# Mutating an antibody Fv against an AsnC family regulator

The target was an AsnC family transcriptional regulator from Rhodovulum.

Target sequence: MSTCVFVQLRCRPGKTYEVAEEIVLRELHSELYSTSGEFDLLLKLYIPKDEDIGKFINDRLLDVPGIERSLTTLTFNAF

Starting Fv, numbered sequentially along each chain: VH: EVQLVESGGGLVQPGGSLRLSCAASGFTFSKKYMNWVRQAPGKGLEWVSYINRVSRFIYYADSVKGRFTISRDNAKNSLYLQMNSLRAEDTAVYYCARDIYYRGSMDAFDHWGQGTLVTVSS VL: DIQLTQSPSSLSASVGDRVTITCQASQDNGGYLNWYQQKPGKAPKLLIYDNDNLFTGVPSRFSGSGSGTDFTFTISSLQPEDIATYYCQQADDSNIITFGGGTKVEIK

Modelled complex:
């Protein structure tokens, strides 16, 4: 079983596409989009329920070079 | 120990070509972004080119764009610079430089080779 | 493309002096300015990355600060082995990388 999580990423100036490629190469996402506004990328991912969500994101996602900040949104139910 | 060893420098005439190599060891080369940086005799540092770990993002200084080609072979732990249409102003020591790859940091060069001299003169 | 202007181009100071070098960028690229030391006949060495982070193994007398377009590199107490040329470096928002012109530091 997995928990669905959304993460918004703000990237260093000019680095959005390189960050996106690294996320793809690490196979972390189920969906990944570039976005307008305060953040540059929107990432949907599934985290195994036997893993610590915070540790998973910190160690596997936020290690990617070029990320300035992130906002994680947990989900409870899909409709 | 991280090591970067450049080779292939030498004397070449204007309009000629030269291929530089950089052999990497002591780290996982395929996980690092790589750069060429040059320094003309008695002058400052000038960045030449950048390549990401899978060769999908490649950038050049305006002074070399269209004449130089950066490439890498991750299976051989090697970085290359093909230099065509060489000019006297390309005379420099050419350094292979590794991008720092640490917790979101990038675009800083944490390890450098000893350099290889390229001299372009008739 | 950015330009990085270092000041001064050279300086002389006594052992133990506080040395300050400035680097000014022609536009604000969000920071991430780096500092290198180069001794004669040697490759450069990274000292400071991302404005103010001390690279592993670099003595604590070296520091960096600044934001926006104005950045400062400091040697708190100059030592004889600090004779070198120092460079700032930054990438712009188009991924072009630029070095400053360098600052040669000498002992009086």
């Amino acid at each position: 079983m997995s928990t669905c999580v959304f993460v918004q990423l703000r990237c260093r100036p000019g680095k959005t596409y390189e960050v996106a490629e690294e996320i793809v190469l690490r196979e972390l996402h189920s969906e990944l989009y570039s976005t307008s506004g305060e953040f540059d990328l929107l990432l949907k991912l599934y985290i195994p329920k036997d893993e610590d969500i915070g540790k998973f994101i910190n160690d596997r996602l936020l290690d990617v070079p070029g990320i300035e900040r992130s906002l994680t949104t947990l989900t409870f139910n899909a409709f | 120990e991280v090591q970067l060893v450049e080779s292939g420098g030498g004397l070449v005439q204007p309009g000629g070509s030269l291929r530089l190599s950089c052999a990497a060891s002591g780290f996982t080369f395929s996980k690092k972004y790589m750069n060429w940086v040059r320094q003309a005799p008695g002058k400052g540092l000038e960045w030449v080119s950048y390549i990401n770990r899978v060769s999908r993002f490649i950038y050049y200084a305006d002074s070399v764009k269209g004449r130089f080609t950066i490439s890498r072979d991750n299976a051989k732990n090697s970085l290359y610079l093909q230099m065509n249409s060489l000019r006297a102003e390309d005379t420099a020591v050419y350094y292979c430089a590794r991008d720092i790859y640490y917790r979101g940091s990038m675009d800083a060069f944490d390890h450098w080779g000893q350099g290889t001299l390229v001299t372009v003169s008739s | 493309d950015i330009q990085l202007t270092q000041s001064p181009s050279s300086l002389s100071a006594s052992v133990g002096d506080r040395v300050t070098i400035t680097c000014q960028a022609s536009q604000d690229n969000g920071g991430y300015l780096n500092w290198y030391q180069q001794k004669p006949g040697k490759a450069p060495k990274l000292l400071i990355y991302d404005n103010d982070n001390l690279f592993t193994g670099v003595p604590s007398r070296f520091s960096g600060s600044g934001s926006g377009t104005d950045f400062t590199f400091t040697i708190s107490s100059l030592q004889p082995e600090d004779i070198a040329t120092y460079y700032c470096q930054q990438a712009d928002d188009s991924n072009i990388i630029t070095f400053g012109g360098g600052t040669k530091v000498e002992i009086k």

All structures and binding changes described here were predicted by computation, not observed in experiments.

## Round 1: heavy K32R and M106W

Introducing heavy K32R and M106W was predicted to lower binding. Heavy position 32, in CDR-H1, made no stable target contact with either residue. In CDR-H3, heavy M106 lay against target R12, K15 and P65, and tryptophan extended this to E18, V19 and G66. The wider contact did not explain the loss, and the parent sequence was kept.

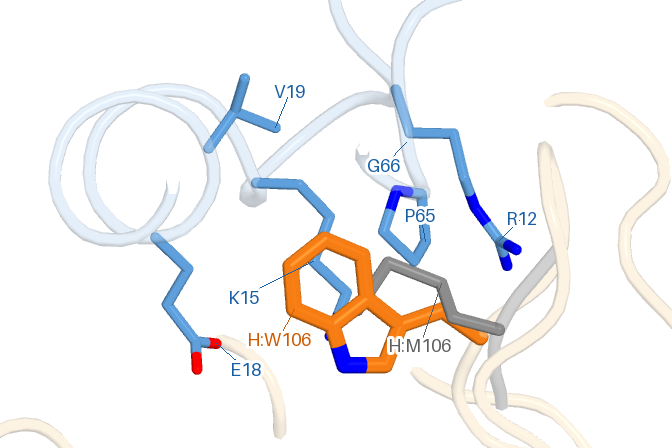
Heavy M106W near target R12, K15, E18 and P65, with the old side chain gray, the new one orange and target residues blue. Only one of the repeated predictions is pictured each time, with dashes for its possible hydrogen bonds; the description keeps to bonds found in a majority of the models.

## Round 2: heavy N52D and light D50G

The modelled complex with the heavy N52D, light D50G variant was far weaker than that of the parent sequence. Heavy N52 in CDR-H2 had hydrogen-bonded to target E21, and light D50 in CDR-L2 had formed a salt bridge with target R12. The variant could not be placed reliably and was dropped. Setting an acid beside a glutamate while deleting a charge pair plausibly hurt at both sites.

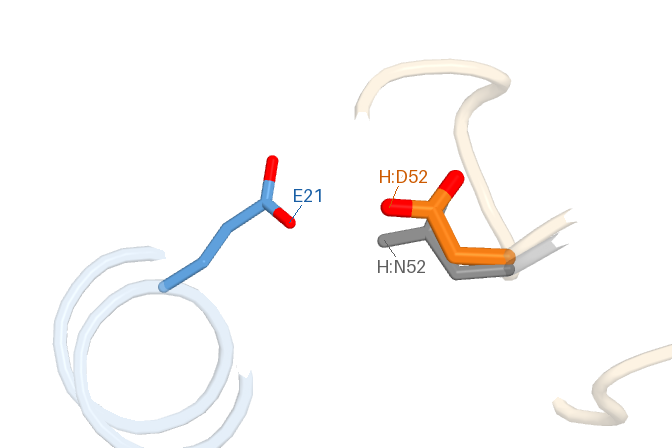
Heavy N52D beside target E21, with the variant laid onto the earlier design's pose.

## Round 3: light N29K and D50N

After light N29K and D50N, the antibody was expected to bind much more loosely. Light position 29, in CDR-L1, only grazed target P13 before and after. Light N50 kept the shape of aspartate but lacked its charge, and the salt bridge to target R12 disappeared. This seemed the likelier cause, though it was not isolated. Neither mutation was kept.

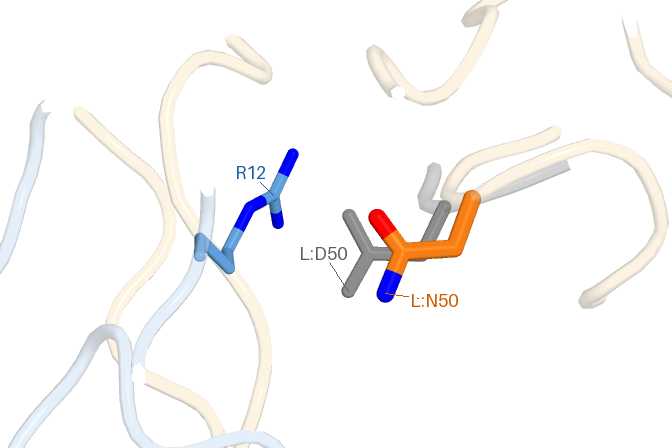
Light D50N beside target R12.

## Round 4: heavy R56K

Introducing heavy R56K was predicted to raise binding. Like arginine, this CDR-H2 lysine rested against E21 on a target helix and formed a salt bridge with it, while heavy N52 lost its hydrogen bond to that glutamate. The contacts offered no clear reason for the gain. Heavy R56K entered the parent sequence.

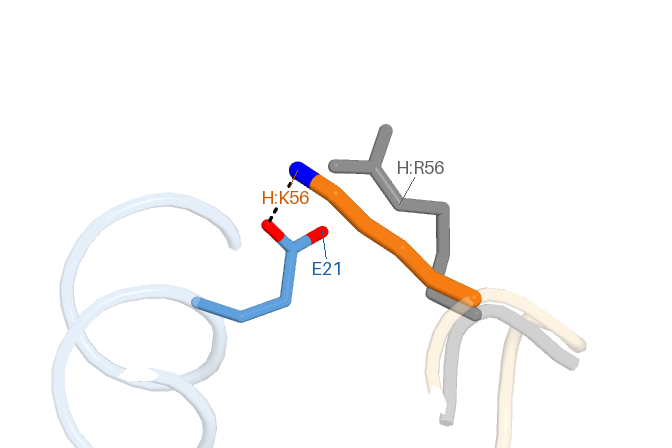
Heavy R56K beside target E21.

## Round 5: heavy M106W

The heavy M106W variant was computed to bind far less tightly than the parent sequence. Tryptophan again reached target E18, V19 and G66, and heavy Y33 gained a hydrogen bond to target E22, but light D50 lost its salt bridge to target R12. The rigid ring may have fitted poorly where a flexible chain had been. Methionine stayed.

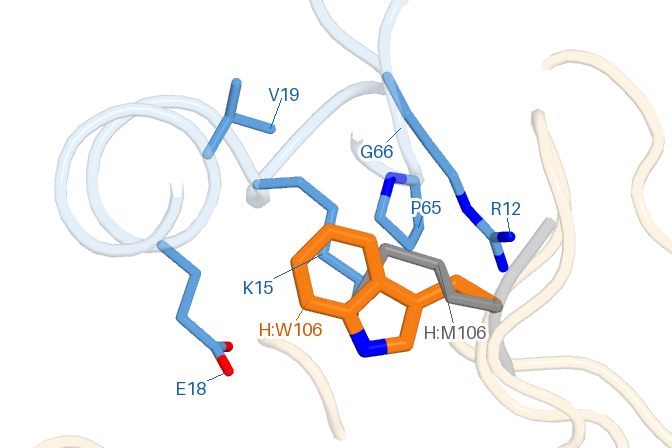
Heavy M106W among target R12, K15, E18, V19, P65 and G66.

## Round 6: heavy F57V and R103S

After heavy F57V and R103S, predicted binding was much looser. Heavy F57 in CDR-H2 had spanned Y17, E18 and E21 on the target helix, whereas the shorter valine no longer reached E21. Heavy position 103 in CDR-H3 merely brushed target D63 with either side chain. Losing the aromatic ring was therefore the more probable cause, and both mutations were discarded.

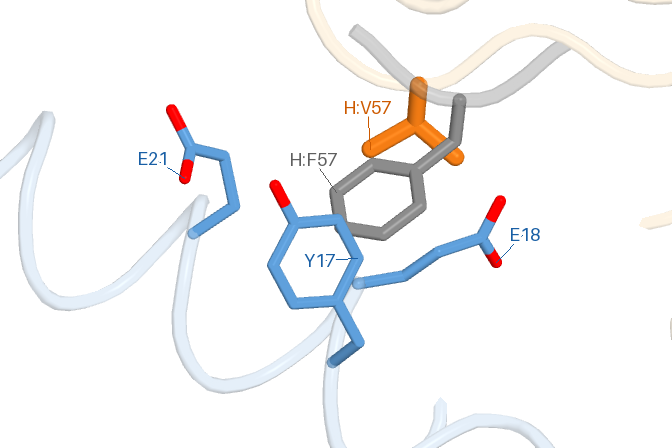
Heavy F57V beside target Y17, E18 and E21.

## Round 7: heavy G104W and light N95G

Introducing heavy G104W and light N95G lowered predicted binding sharply. Heavy W104 in CDR-H3 kept the backbone hydrogen bond to target R12 and added contact with target I67. In CDR-L3, however, glycine gave up the hydrogen bonds from light N95 to target K15 and the G14 backbone. Heavy Y101 also lost its packing against target E22. Missing bonds, added bulk or both could have been responsible, and the parent sequence stood.

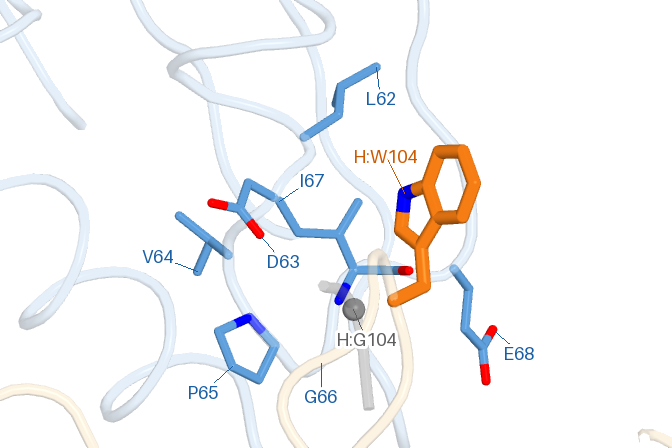
Heavy G104W beside the target segment from L62 to E68.

## Round 8: heavy K32R and M106R

The modelled complex with the heavy K32R, M106R variant was tighter than that of the parent sequence. Heavy R32 made no lasting target contact. Heavy R106 lost methionine's backbone hydrogen bond to target R12, but still lay along target K15 and P65 and added a salt bridge to E18. That pairing may have outweighed repulsion from nearby target K15. Heavy Y33 also replaced heavy Y101 as a hydrogen-bond partner of target E22. Both mutations were carried forward.

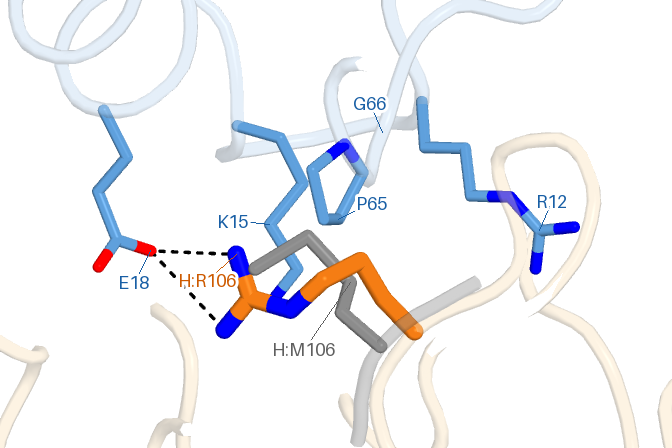
Heavy M106R among target R12, K15, E18, P65 and G66.

## Round 9: heavy V54I and D99E

After heavy V54I and D99E, the antibody was expected to bind more tightly. Heavy V54 in CDR-H2 had touched target L25, and the larger isoleucine reached target E21 as well. Heavy position 99 in CDR-H3 had no persistent target contact either way. Fuller coverage of the helix may have helped, but an indirect effect of heavy E99 remained possible. Both joined the parent sequence.

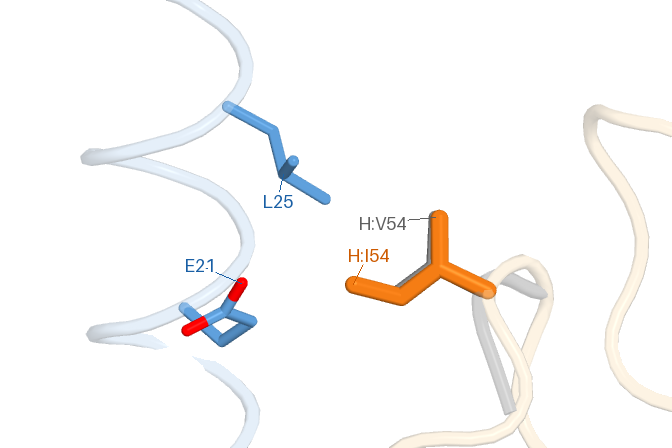
Heavy V54I beside target E21 and L25.

## Round 10: heavy I54G and G104S

Introducing heavy I54G and G104S was predicted to leave binding about the same. Glycine surrendered the packing against target E21 and L25, and heavy K56 lost its salt bridge, although heavy N52 regained its bond to target E21. Heavy S104 preserved the backbone hydrogen bonds to target R12 and G66 and added a side-chain bond to R12. Gains and losses may have cancelled, and the parent sequence was retained.

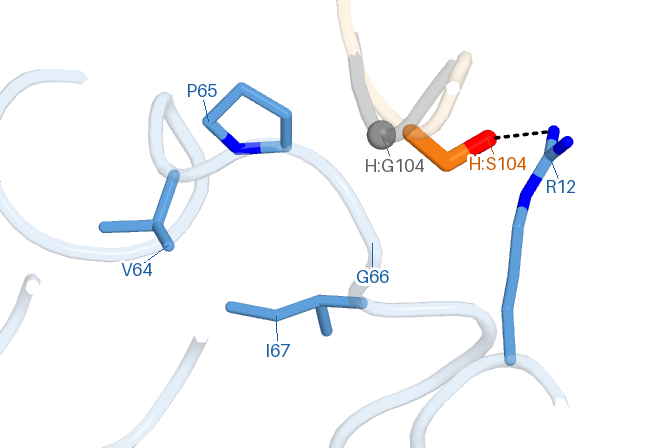
Heavy G104S near target R12, P65, G66 and I67.

## Round 11: light D93V

The light D93V variant was computed to bind about as tightly as the parent sequence. Light D93 in CDR-L3 had rested on target P13, while valine only skimmed P13 and G14. Neither that packing nor the negative charge appeared to matter much. The mutation was not adopted.

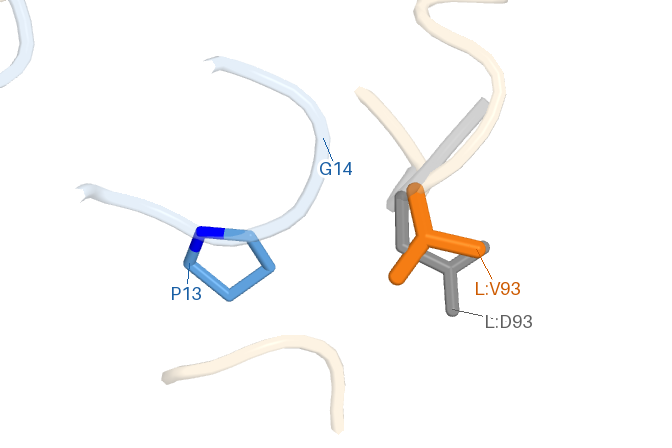
Light D93V beside target P13 and G14.

## Round 12: heavy I54V and R106W

After heavy I54V and R106W, the antibody was predicted to bind far more loosely. Valine still contacted target E21 and L25. Tryptophan touched target E18 but could not form arginine's salt bridge, and heavy G104 lost its backbone bond to target G66. These changes pointed toward heavy position 106, and the pair was rejected.

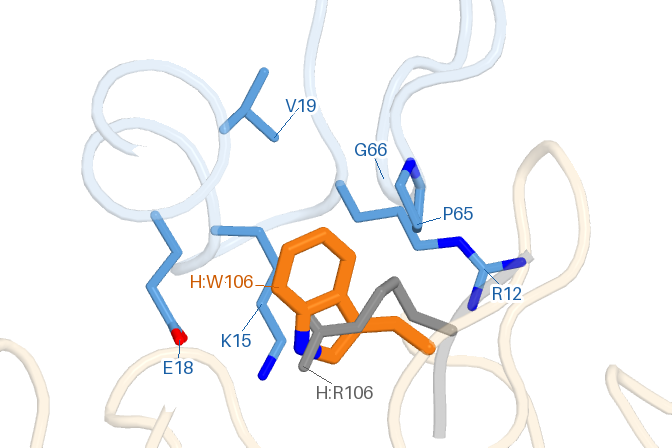
Heavy R106W among target R12, K15, E18, V19, P65 and G66.

## Round 13: heavy Y59K and R106E

Introducing heavy Y59K and R106E greatly lowered computed binding. Heavy Y59 in CDR-H2 had made only glancing contact with target E18, the salt-bridge partner of heavy R106. No dependable structure emerged, so repulsion between heavy E106 and target E18 could only be inferred. Neither mutation was retained.

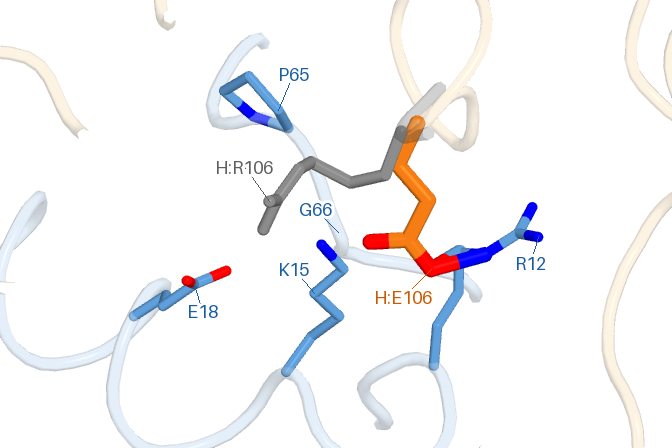
Heavy R106E with target R12, K15, E18, P65 and G66.

## Round 14: heavy R106W

The modelled complex with the heavy R106W variant was far weaker than that of the parent sequence. Tryptophan gained a backbone hydrogen bond to target R12, but the salt bridge to target E18 and the bond between heavy G104 and target G66 again vanished. This mutation alone thus sufficed for a loss like that of round 12, and arginine stayed.

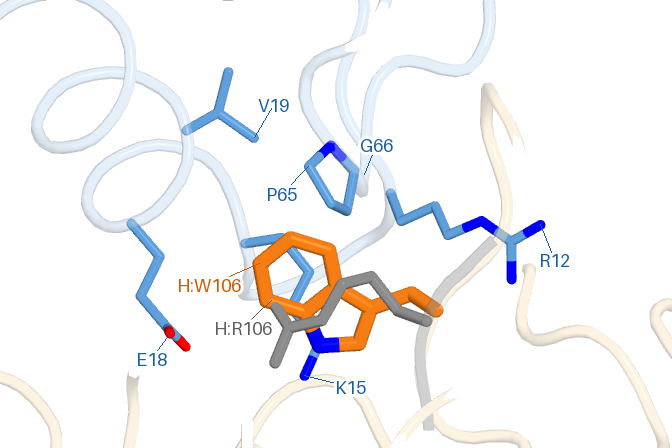
Heavy R106W near target R12, K15, E18 and G66.

## Round 15: heavy F57K and light D93P

After heavy F57K and light D93P, much looser binding was expected, and the variant had no trustworthy pose. Lysine removed the ring that had covered target Y17, E18 and E21, while proline may have distorted CDR-L3 beside target P13. Rounds 6 and 11 suggested the ring mattered more, although tolerating valine did not imply tolerating proline. Both were dropped.

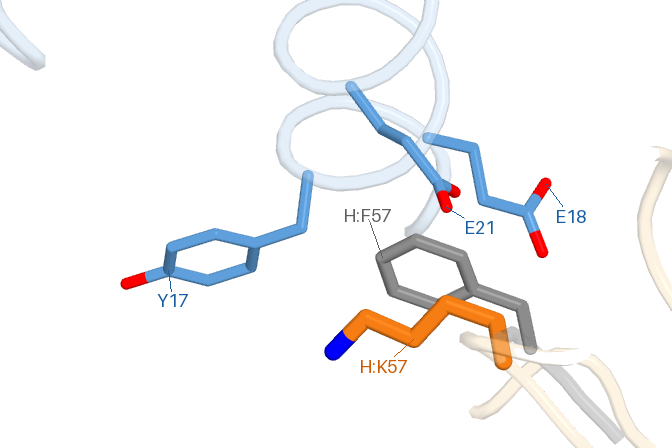
Heavy F57K with target Y17, E18 and E21.

## Round 16: heavy R106M

Introducing heavy R106M was predicted to lower binding. Methionine still lay against target K15, P65 and G66 and recovered its backbone bond to target R12, but the E18 salt bridge was gone, as was the bond from heavy G104 to R12. Because heavy R32 remained, this reversion isolated a benefit of heavy R106, which was kept.

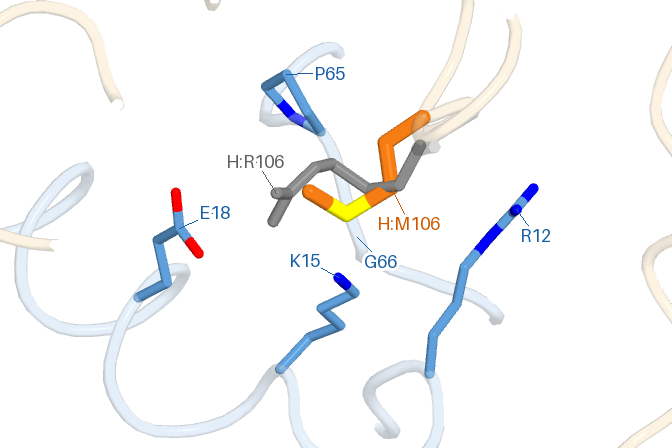
Heavy R106M among target R12, K15, E18, P65 and G66.

## Heavy K32R, V54I, R56K, D99E and M106R together

The best design, reached in round 9, was predicted to bind far more tightly than the starting Fv, with a confidently modelled interface.

Final sequence: VH: EVQLVESGGGLVQPGGSLRLSCAASGFTFSKRYMNWVRQAPGKGLEWVSYINRISKFIYYADSVKGRFTISRDNAKNSLYLQMNSLRAEDTAVYYCAREIYYRGSRDAFDHWGQGTLVTVSS VL: DIQLTQSPSSLSASVGDRVTITCQASQDNGGYLNWYQQKPGKAPKLLIYDNDNLFTGVPSRFSGSGSGTDFTFTISSLQPEDIATYYCQQADDSNIITFGGGTKVEIK

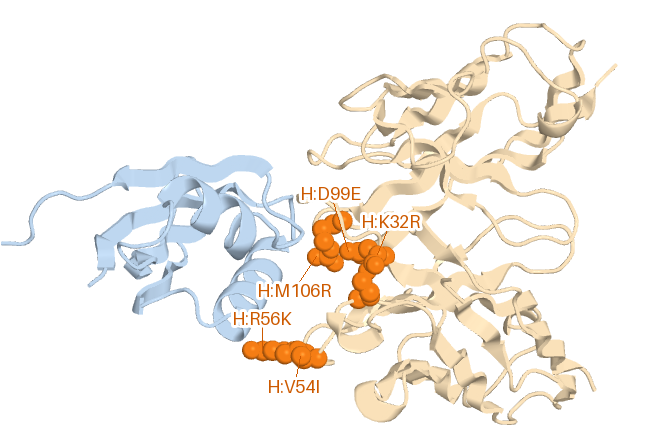
The whole final complex, with the target pale blue, the antibody pale orange and side chains that differ from the start as orange spheres.

Along the target helix, the predictions favored positive side chains facing the glutamates: heavy R106 at E18, heavy K56 at E21 and the unmutated heavy R53 at E22. They also appeared to favor an aromatic ring at heavy 57. Heavy I54 added hydrophobic contact, but its benefit was never isolated, nor were those of heavy R32 and E99.

The target's basic residues called for acidic or polar partners: light D50 at R12, and heavy D107 and light N95 at K15. Small residues at heavy 104 were compatible with backbone bonds to target R12 and G66, while light 93 accepted valine.

The predictions most clearly disfavored tryptophan at heavy 106, despite its broad contacts. Paired mutations also argued against placing acids near the target's glutamates, neutralizing light D50, or losing the side chains of heavy F57 and light N95.